# Mutating a nanobody against a group II intron maturase domain

The target is a bacterial group II intron maturase-specific domain-containing protein.

Target sequence: MSKAALKSMRQKIRTLRVRTRTELSLGEIAKWLNPIINGWLAYYGCYTRSALYGLCRHVNMTLVRWARRKFKPLRQHKIKAMLFLAKIADQYPNLFAHWRAGMIGAFA

Starting nanobody, numbered sequentially along the chain: QVQLQESGGGLVQAGGSLRLSCAASGNISSIYYMGWYRQAPGKEREFVAGIWSSTTDYADSVKGRFTISRDNAKNTVYLQMNSLKPEDTAVYYCAARNFITDEDYWGQGTQVTVSS

In silico complex, binder last:
């Protein structure tokens, strides 16, 4: 996978402005993002799995920023927000497509 | 699909203490917020205390007097109410939120009456 393709996919996530969509539930965010993530996994997963770790980490950190904006108790506590989402990913590994594929690394 | 059952309410003299309990059952695995709200006659329901994972928050009117805690093994949240005042008289409601769906659940409420 080229560096240009990875950069384009990171930019795609940034342009969605997920962080600001605090009116959406986590489940609605998953329904929104999963088709995009599934496309990445289907196109690149068996070919360039190590390159996908960075991209999936970007998605996970986008979710952390969203959670910090949505929930006041997490706003000033990045570590707590990361642990919160990591616990959800452990309990609901099928919620997001990349969690199902085992790409939870940004929460470690 | 989540059921909340409050207990521990009753009549107590001013300055006294009560401990409320809220037991959660049903599909509780995605419940990360639980809290207490209260409603006095003729007033709107107001926030009292909440616990989010391990982070607690309190209304200004109860800070230092009330303590919220959670026992994850029992799926139960407690509200320890000390130094009670007649102004604390209300029906106290337990609430929970599903963080995947943003669905809110409420208990039936328990009456707390503080006499002078």
């Amino acid at each position: 996978m080229s560096k240009a393709a990875l950069k384009s996919m990171r930019q795609k996530i940034r342009t969605l402005r997920v962080r600001t969509r605090t009116e959406l539930s986590l489940g609605e965010i998953a329904k929104w993002l999963n088709p995009i993530i599934n496309g990445w996994l289907a196109y690149y997963g068996c070919y360039t799995r190590s390159a996908l770790y960075g991209l999936c980490r970007h998605v996970n950190m986008t979710l952390v920023r969203w959670a910090r904006r949505k929930f006041k108790p997490l706003r000033q506590h990045k570590i707590k927000a990361m642990l919160f989402l990591a616990k959800i990913a452990d309990q609901y590994p099928n919620l997001f497509a990349h969690w199902r594929a085992g790409m939870i690394g940004a929460f470690a | 699909q989540v059921q909340l059952q409050e207990s521990g309410g009753g009549l107590v003299q001013a300055g006294g203490s009560l401990r409320l309990s809220c037991a959660a059952s049903g599909n509780i695995s995605s419940i990360y917020y639980m809290g207490w709200y209260r409603q006095a006659p003729g007033k709107e329901r107001e926030f009292v205390a909440g616990i989010w994972s391990s982070t607690t928050d309190y209304a200004d009117s109860v800070k230092g007097r009330f303590t919220i805690s959670r026992d994850n093994a029992k799926n139960t949240v407690y509200l320890q109410m000390n130094s009670l005042k007649p102004e604390d008289t209300a029906v106290y409601y337990c609430a929970a939120r599903n963080f995947i769906t943003d669905e809110d659940y409420w208990g039936q409420g328990t009456q707390v009456t503080v006499s002078s």

All structures and binding effects here are predictions from modelled interfaces, not measurements.

## Y32F/W52F

The first candidate trims two aromatic residues of the binder. Y32 in CDR1 lies against target F84, K87 and I88 and hydrogen-bonds to Q91, while W52 in CDR2 covers target F71, P73, L74 and F84.

From what the model says, Y32F/W52F likely has little effect on binding, so the starting design remains the current lead. Both phenylalanines keep the packing partners, and only the Q91 bond disappears, suggesting that nonpolar contact matters most here.

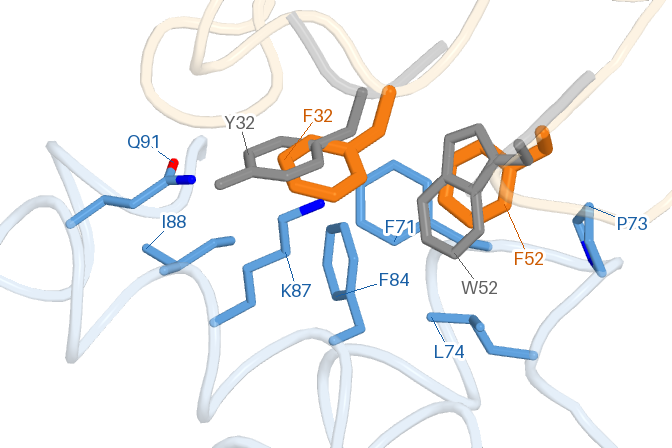
Y32F/W52F among target F71, P73, F84 and Q91, with old side chains gray, new ones orange and target residues blue. These views use one predicted model apiece and draw its polar contacts as dashes; the text counts only contacts that most of the models share.

## D102N

Binder D102 in CDR3 rests on target S25 and forms a salt bridge with K70. Asparagine has a similar shape but no charge.

The D102N variant shows greatly reduced predicted binding and is discarded. The model cannot place it reliably, so its contacts are unknown, but the result suggests that the negative charge beside target K70 is important.

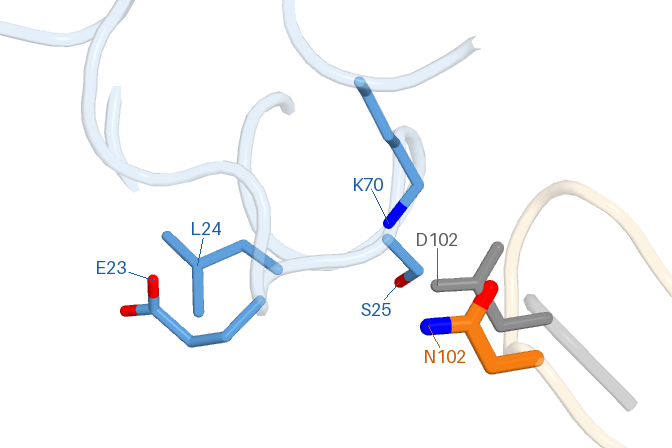
D102N with target E23, L24, S25 and K70.

## Y32L/F99W

Binder Y32, which meets target F84, K87, I88 and Q91, becomes leucine. F99 in CDR3, which touches target F71 and F84, becomes tryptophan.

Assessed against the target, Y32L/F99W gives a predicted loss in affinity and is not kept. No dependable pose emerges. Tryptophan may be too bulky, or leucine may cover too little surface, but the pair cannot distinguish these explanations.

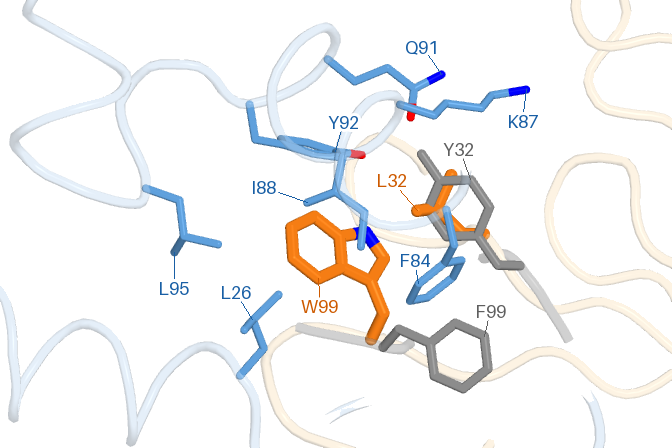
Y32L/F99W near target L26, F84, I88 and Q91.

## W52L

Leucine replaces binder W52, whose large indole ring sits on the hydrophobic patch of target F71, P73, L74 and F84.

In this binder, W52L is predicted to boost binding, and the candidate becomes the current lead. L52 keeps the same partners. Binder S30 gains a hydrogen bond to target Y92, and binder S53 and D57 now pack against target F84 and K72, respectively, although binder I100 leaves target Y92. The smaller side chain probably lets CDR2 settle closer while still covering the patch.

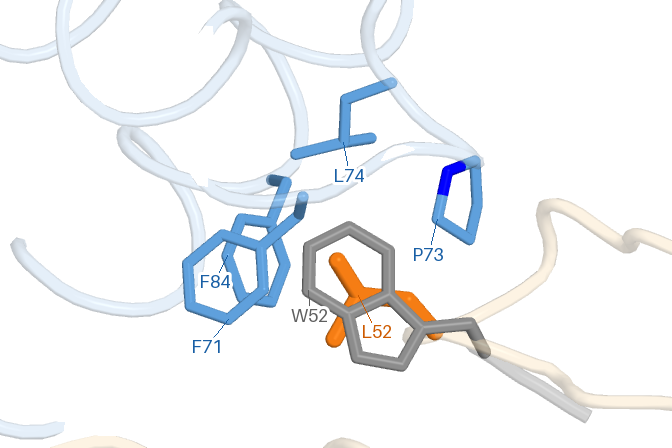
W52L against target F71, P73, L74 and F84.

## F99I/D102N

Both mutations fall in CDR3. In the current lead, F99 contacts target L26, F71, F84 and I88, while D102 touches target S25 and pairs with K70.

In the F99I/D102N variant, predicted recognition of the target is far poorer than in the current lead, which stands. I99 exchanges packing against target L26 for a backbone hydrogen bond. N102 hydrogen-bonds to target K70 and the E23 backbone, but these neutral bonds probably cannot replace a salt bridge. The share due to F99I is unknown.

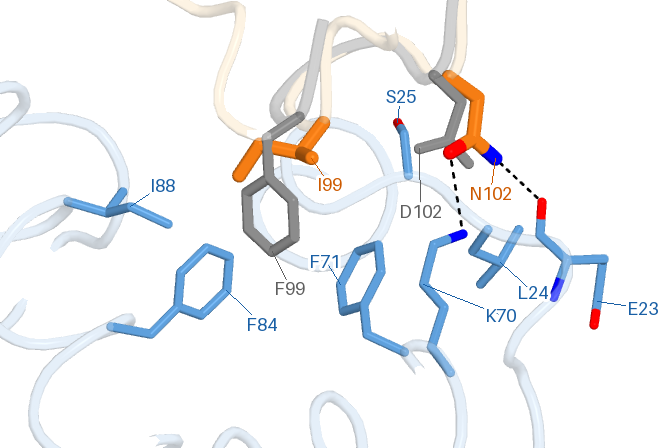
F99I/D102N with target E23, S25, K70, F71 and F84.

## S53L/F99H

Binder S53 in CDR2, which touches target F84, becomes leucine. Binder F99, nestled among target L26, F71, F84 and I88, becomes histidine.

According to the model, S53L/F99H likely diminishes binding, and neither mutation is retained. L53 adds contact with target K87, but H99 loses target L26 and I88, and CDR1 loses backbone hydrogen bonds to target Y92. A polar ring may suit this hydrophobic site poorly, though the larger residue at 53 could also contribute.

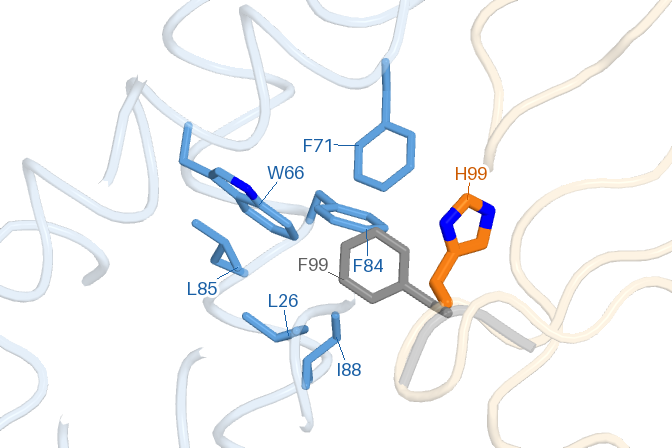
F99H among target L26, W66, F71, F84, L85 and I88.

## D57S

Binder D57 in CDR2 lies against target K72 and forms a salt bridge with it. Serine is shorter and neutral.

The D57S variant shows reduced binding in the model and is set aside. S57 touches target P73 instead, and binder I100 regains target Y92. These contacts apparently do not make up for the lost charge pair.

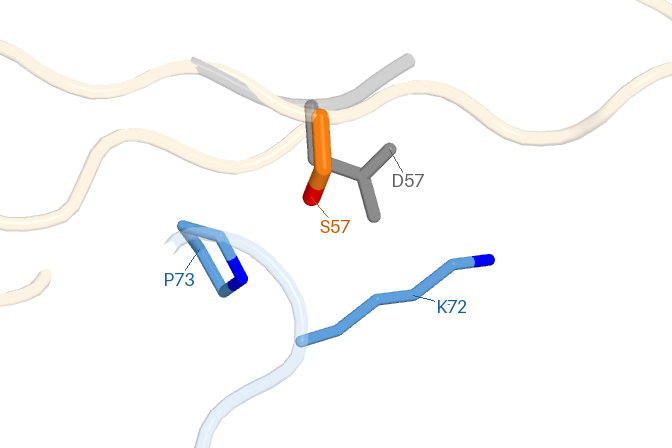
D57S beside target K72 and P73.

## D102N

This candidate neutralizes binder D102, the partner of target S25 and K70, now with W52L present.

Against the target, D102N registers a large loss in computed affinity, leaving the current lead unchanged. Its pose is again uncertain. The same result with either tryptophan or leucine at 52 strengthens the inference that position 102 needs its charge.

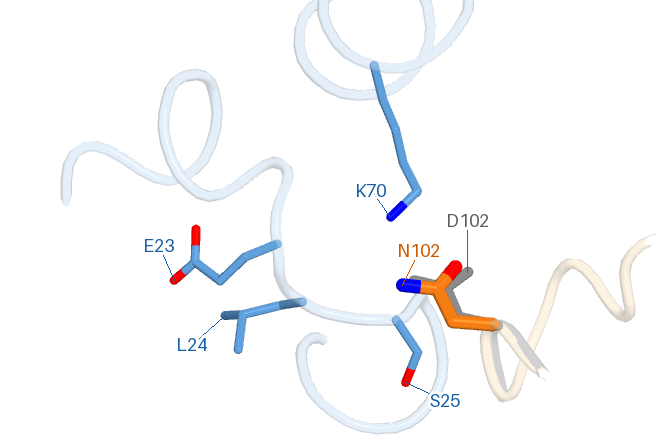
D102N near target E23, L24, S25 and K70.

## T55S

Binder T55 in CDR2 leans on target P73 and K80. Serine keeps its hydroxyl and removes its methyl group.

In this binder, T55S is not expected to alter binding appreciably, and the current lead keeps threonine. S55 still meets target P73 but no longer K80, which suggests that the K80 contact contributes little.

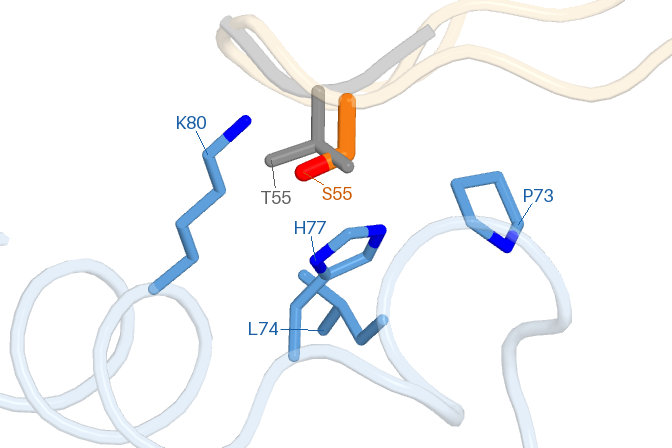
T55S with target P73, L74, H77 and K80.

## Y32H/D57S

Histidine replaces binder Y32, which now packs against target F84, K87, I88 and Y92 and hydrogen-bonds to Q91. Serine replaces binder D57, the charge partner of target K72.

In the Y32H/D57S variant, modelled recognition is poorer than in the current lead, so the pair is dropped. H32 keeps the Q91 bond but loses target K87 and Y92, while S57 touches target K72 and P73 without a salt bridge. D57S alone was unfavorable, so the cost of histidine remains unclear.

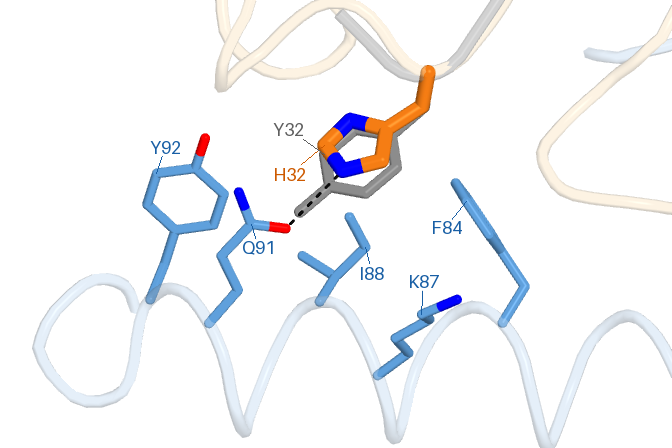
Y32H against target F84, K87, I88, Q91 and Y92.

## S30I/D57S

Binder S30 in CDR1 hydrogen-bonds to target Y92 through both backbone and side chain. It becomes isoleucine, while binder D57, paired with target K72, becomes serine.

From what the model says, S30I/D57S likely enhances binding, and both mutations join W52L in the current lead. I30 packs against target K87, and S57 against target K72 and P73. Binder positions 29 and 30 give up their hydrogen bonds to target Y92, but binder I31 now touches that ring, and binder Y33 reaches target F71 and P73.

Because D57S alone weakened the same parent in the model, the gain points to S30I, probably through a repacking of CDR1. Whether S30I would do as well with D57 retained is untested.

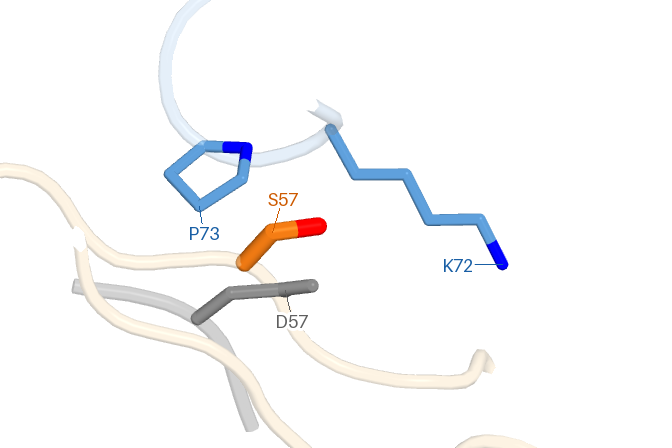
D57S next to target K72 and P73.

## S53G

Binder S53 rests against target F84. Glycine removes this CDR2 side chain and frees the backbone.

The S53G variant shows sharply reduced predicted binding and is rejected. G53 makes no lasting contact, and the pose shifts: binder I30 moves from target K87 to Y92, while binder I31 and Y33 lose target Y92 and F71, respectively. Serine may therefore help hold an arrangement on which the neighboring loop depends.

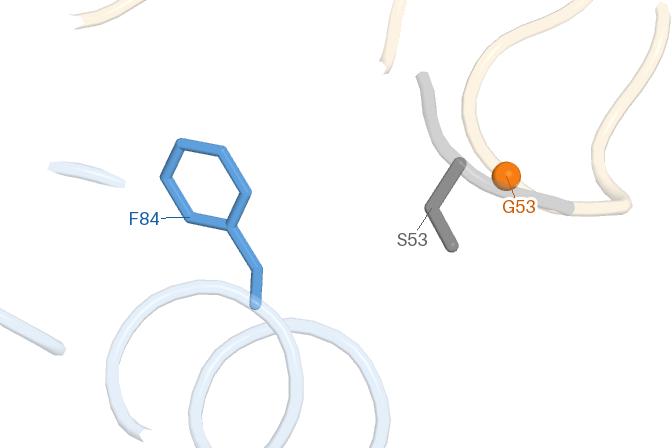
S53G beside target F84.

## T56D/R97K

Binder T56 in CDR2 only grazes target P73 and H77, and binder R97 in CDR3 is similarly marginal to target K70 and F71. The first mutation adds a negative charge, and the second conserves a positive one.

Assessed against the target, T56D/R97K gives essentially no change in predicted affinity and is not adopted. D56 just brushes target P73, and K97 packs against target F71. Both positions seem peripheral, although opposing effects could cancel.

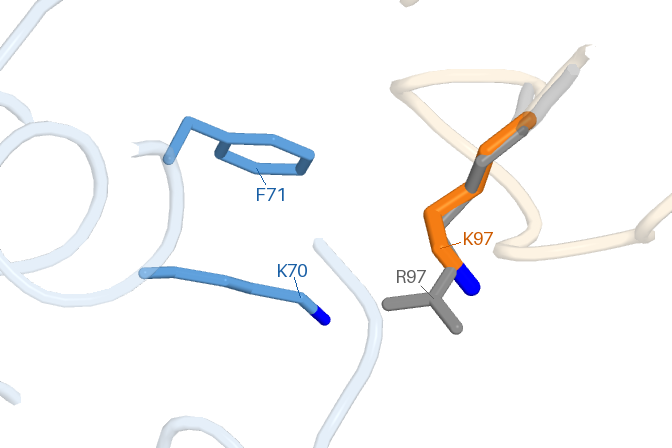
R97K with target K70 and F71.

## S29G

Binder S29 in CDR1 has no persistent target contact in the current lead. This candidate replaces it with glycine.

In this binder, S29G is predicted to reduce binding greatly, so serine stays. G29 gains a backbone hydrogen bond to target Y92, yet binder I31 loses that residue and binder Y33 loses target F71 and P73. Added flexibility may undo the CDR1 packing, which would explain how a residue can matter without touching the target.

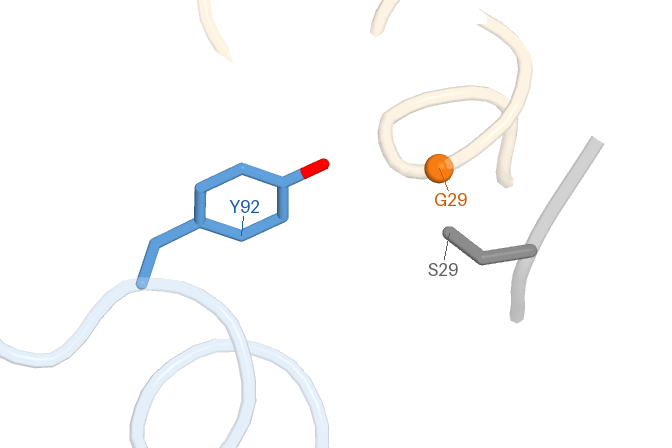
S29G near target Y92, with the old binder laid onto the new pose.

## D102G

Glycine at binder position 102 removes the whole side chain that meets target S25 and K70.

In the D102G variant, computed recognition falls far below that of the current lead, and the mutation is discarded. The model finds no trustworthy pose. Loop flexibility may play a part, but loss of charge is the explanation that also fits asparagine.

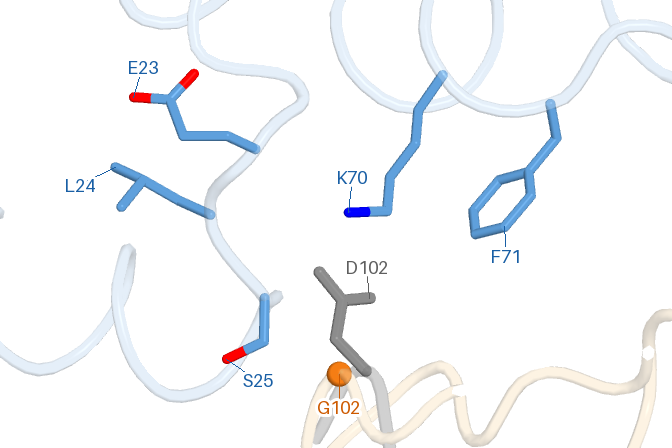
D102G with target E23, S25, K70 and F71.

## T55S/D102N

Binder T55, now against target P73 and H77, is shortened to serine. Binder D102, beside target S25 and K70, becomes asparagine.

The model indicates that T55S/D102N likely diminishes binding severely, so the current lead is unchanged. Neither new residue can be located with confidence. The earlier single mutations implicate D102N, since T55S alone made little difference.

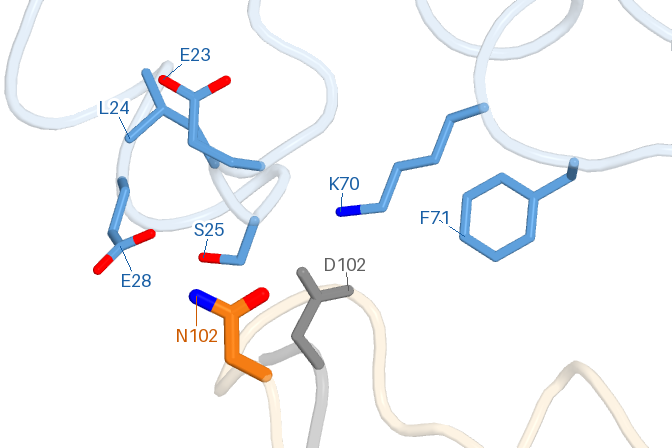
D102N near target S25, E28 and K70, with the variant laid onto the earlier design's pose.

## I100L/D102N

Binder I100 in CDR3 makes backbone hydrogen bonds with target L26 and G27 and packs against Y92 and L95. It becomes its isomer leucine, while binder D102 loses the charge that pairs with target K70.

The I100L/D102N variant shows much weaker predicted binding and is not kept. Its placement is too uncertain to assign contacts. D102N could account for the whole loss, so this candidate reveals little about leucine at 100.

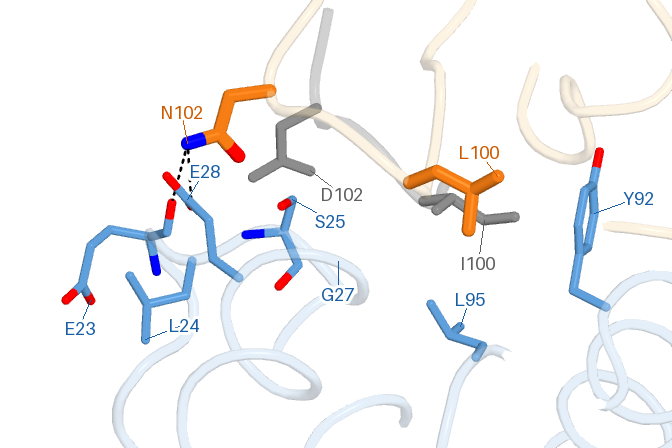
I100L/D102N among target S25, G27, Y92 and L95.

## S54D/T55S

These mutations are adjacent in CDR2. Binder S54 has no stable partner on the target, while binder T55 touches target P73 and H77.

Against the target, S54D/T55S yields a gain in predicted affinity, and both mutations enter the current lead. D54 only skims target K80, S55 keeps target P73, and binder I30 adds target I88 and Q91.

The local contacts do not clearly explain the gain, though the new carboxylate may attract target K80 from a distance. T55S was neutral in an earlier lead, but S54D is not tested alone, so the credit belongs to the pair.

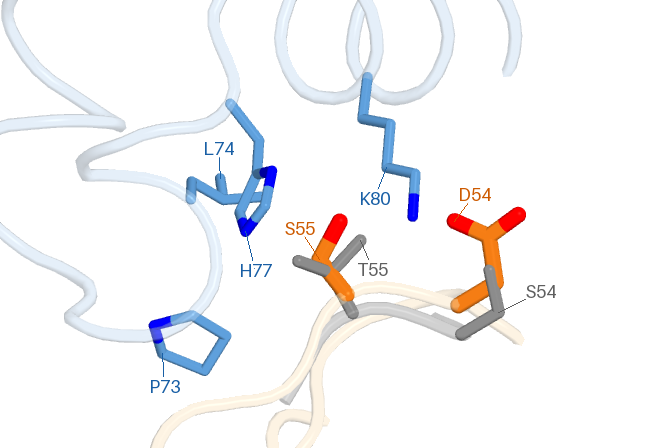
S54D/T55S with target P73, L74, H77 and K80.

## F99I/I100L

Binder F99 now sits among target L26, W66, A67, F71, F84, L85 and I88. Its neighbor I100 packs against target Y92 and L95 and hydrogen-bonds through its backbone to S25, L26 and G27. Both replacements are hydrophobic.

In the F99I/I100L variant, predicted recognition is far poorer than in the current lead, which is retained. I99 packs against only target F71, F84 and I88, L100 loses target L95, and binder I30 loses its packing too. Shape probably matters here as well as hydrophobicity, although the two effects cannot be separated.

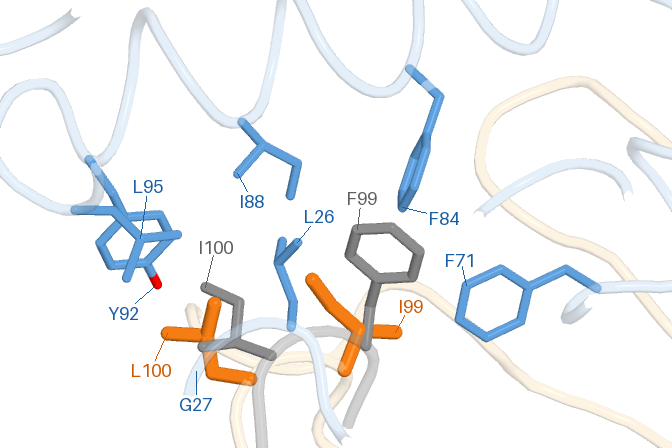
F99I/I100L among target L26, F71, F84, I88, Y92 and L95.

## The resulting design

The best design carries S30I/W52L/S54D/T55S/D57S. It is predicted to bind far better than the starting nanobody, and its interface is modelled with confidence.

Final sequence: QVQLQESGGGLVQAGGSLRLSCAASGNISIIYYMGWYRQAPGKEREFVAGILSDSTSYADSVKGRFTISRDNAKNTVYLQMNSLKPEDTAVYYCAARNFITDEDYWGQGTQVTVSS

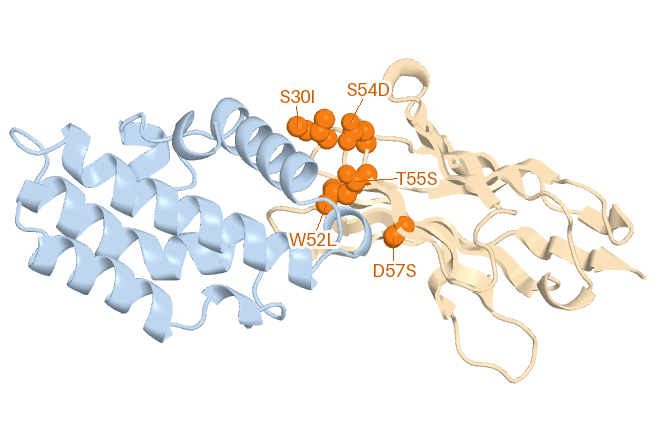
The whole final complex, with the target pale blue, the binder pale orange and side chains that differ from the start as orange spheres.

## What this target wants from a binder

The predictions favor a CDR3 that combines charge with close fit. Aspartate at 102 pairs with target K70, phenylalanine at 99 fills the hydrophobic site around target F71, F84 and I88, and isoleucine at 100 covers target Y92 and L95 while its backbone bonds to S25 through G27. Positions 99 and 100 change only in paired mutations, so their preferences are less certain.

In the other loops, the predictions favor leucine over tryptophan at 52, against target F71, P73, L74 and F84, and isoleucine at 30, against target K87, I88 and Q91. They also favor aspartate at 54 together with serine at 55. Serine at 57 is acceptable alongside I30 but unfavorable as a lone mutation.

The changes that the predictions most disfavor are removing the charge at 102, replacing F99 and I100 together with isoleucine and leucine, and putting glycine at 29 or 53, where serines appear to support the packing around them.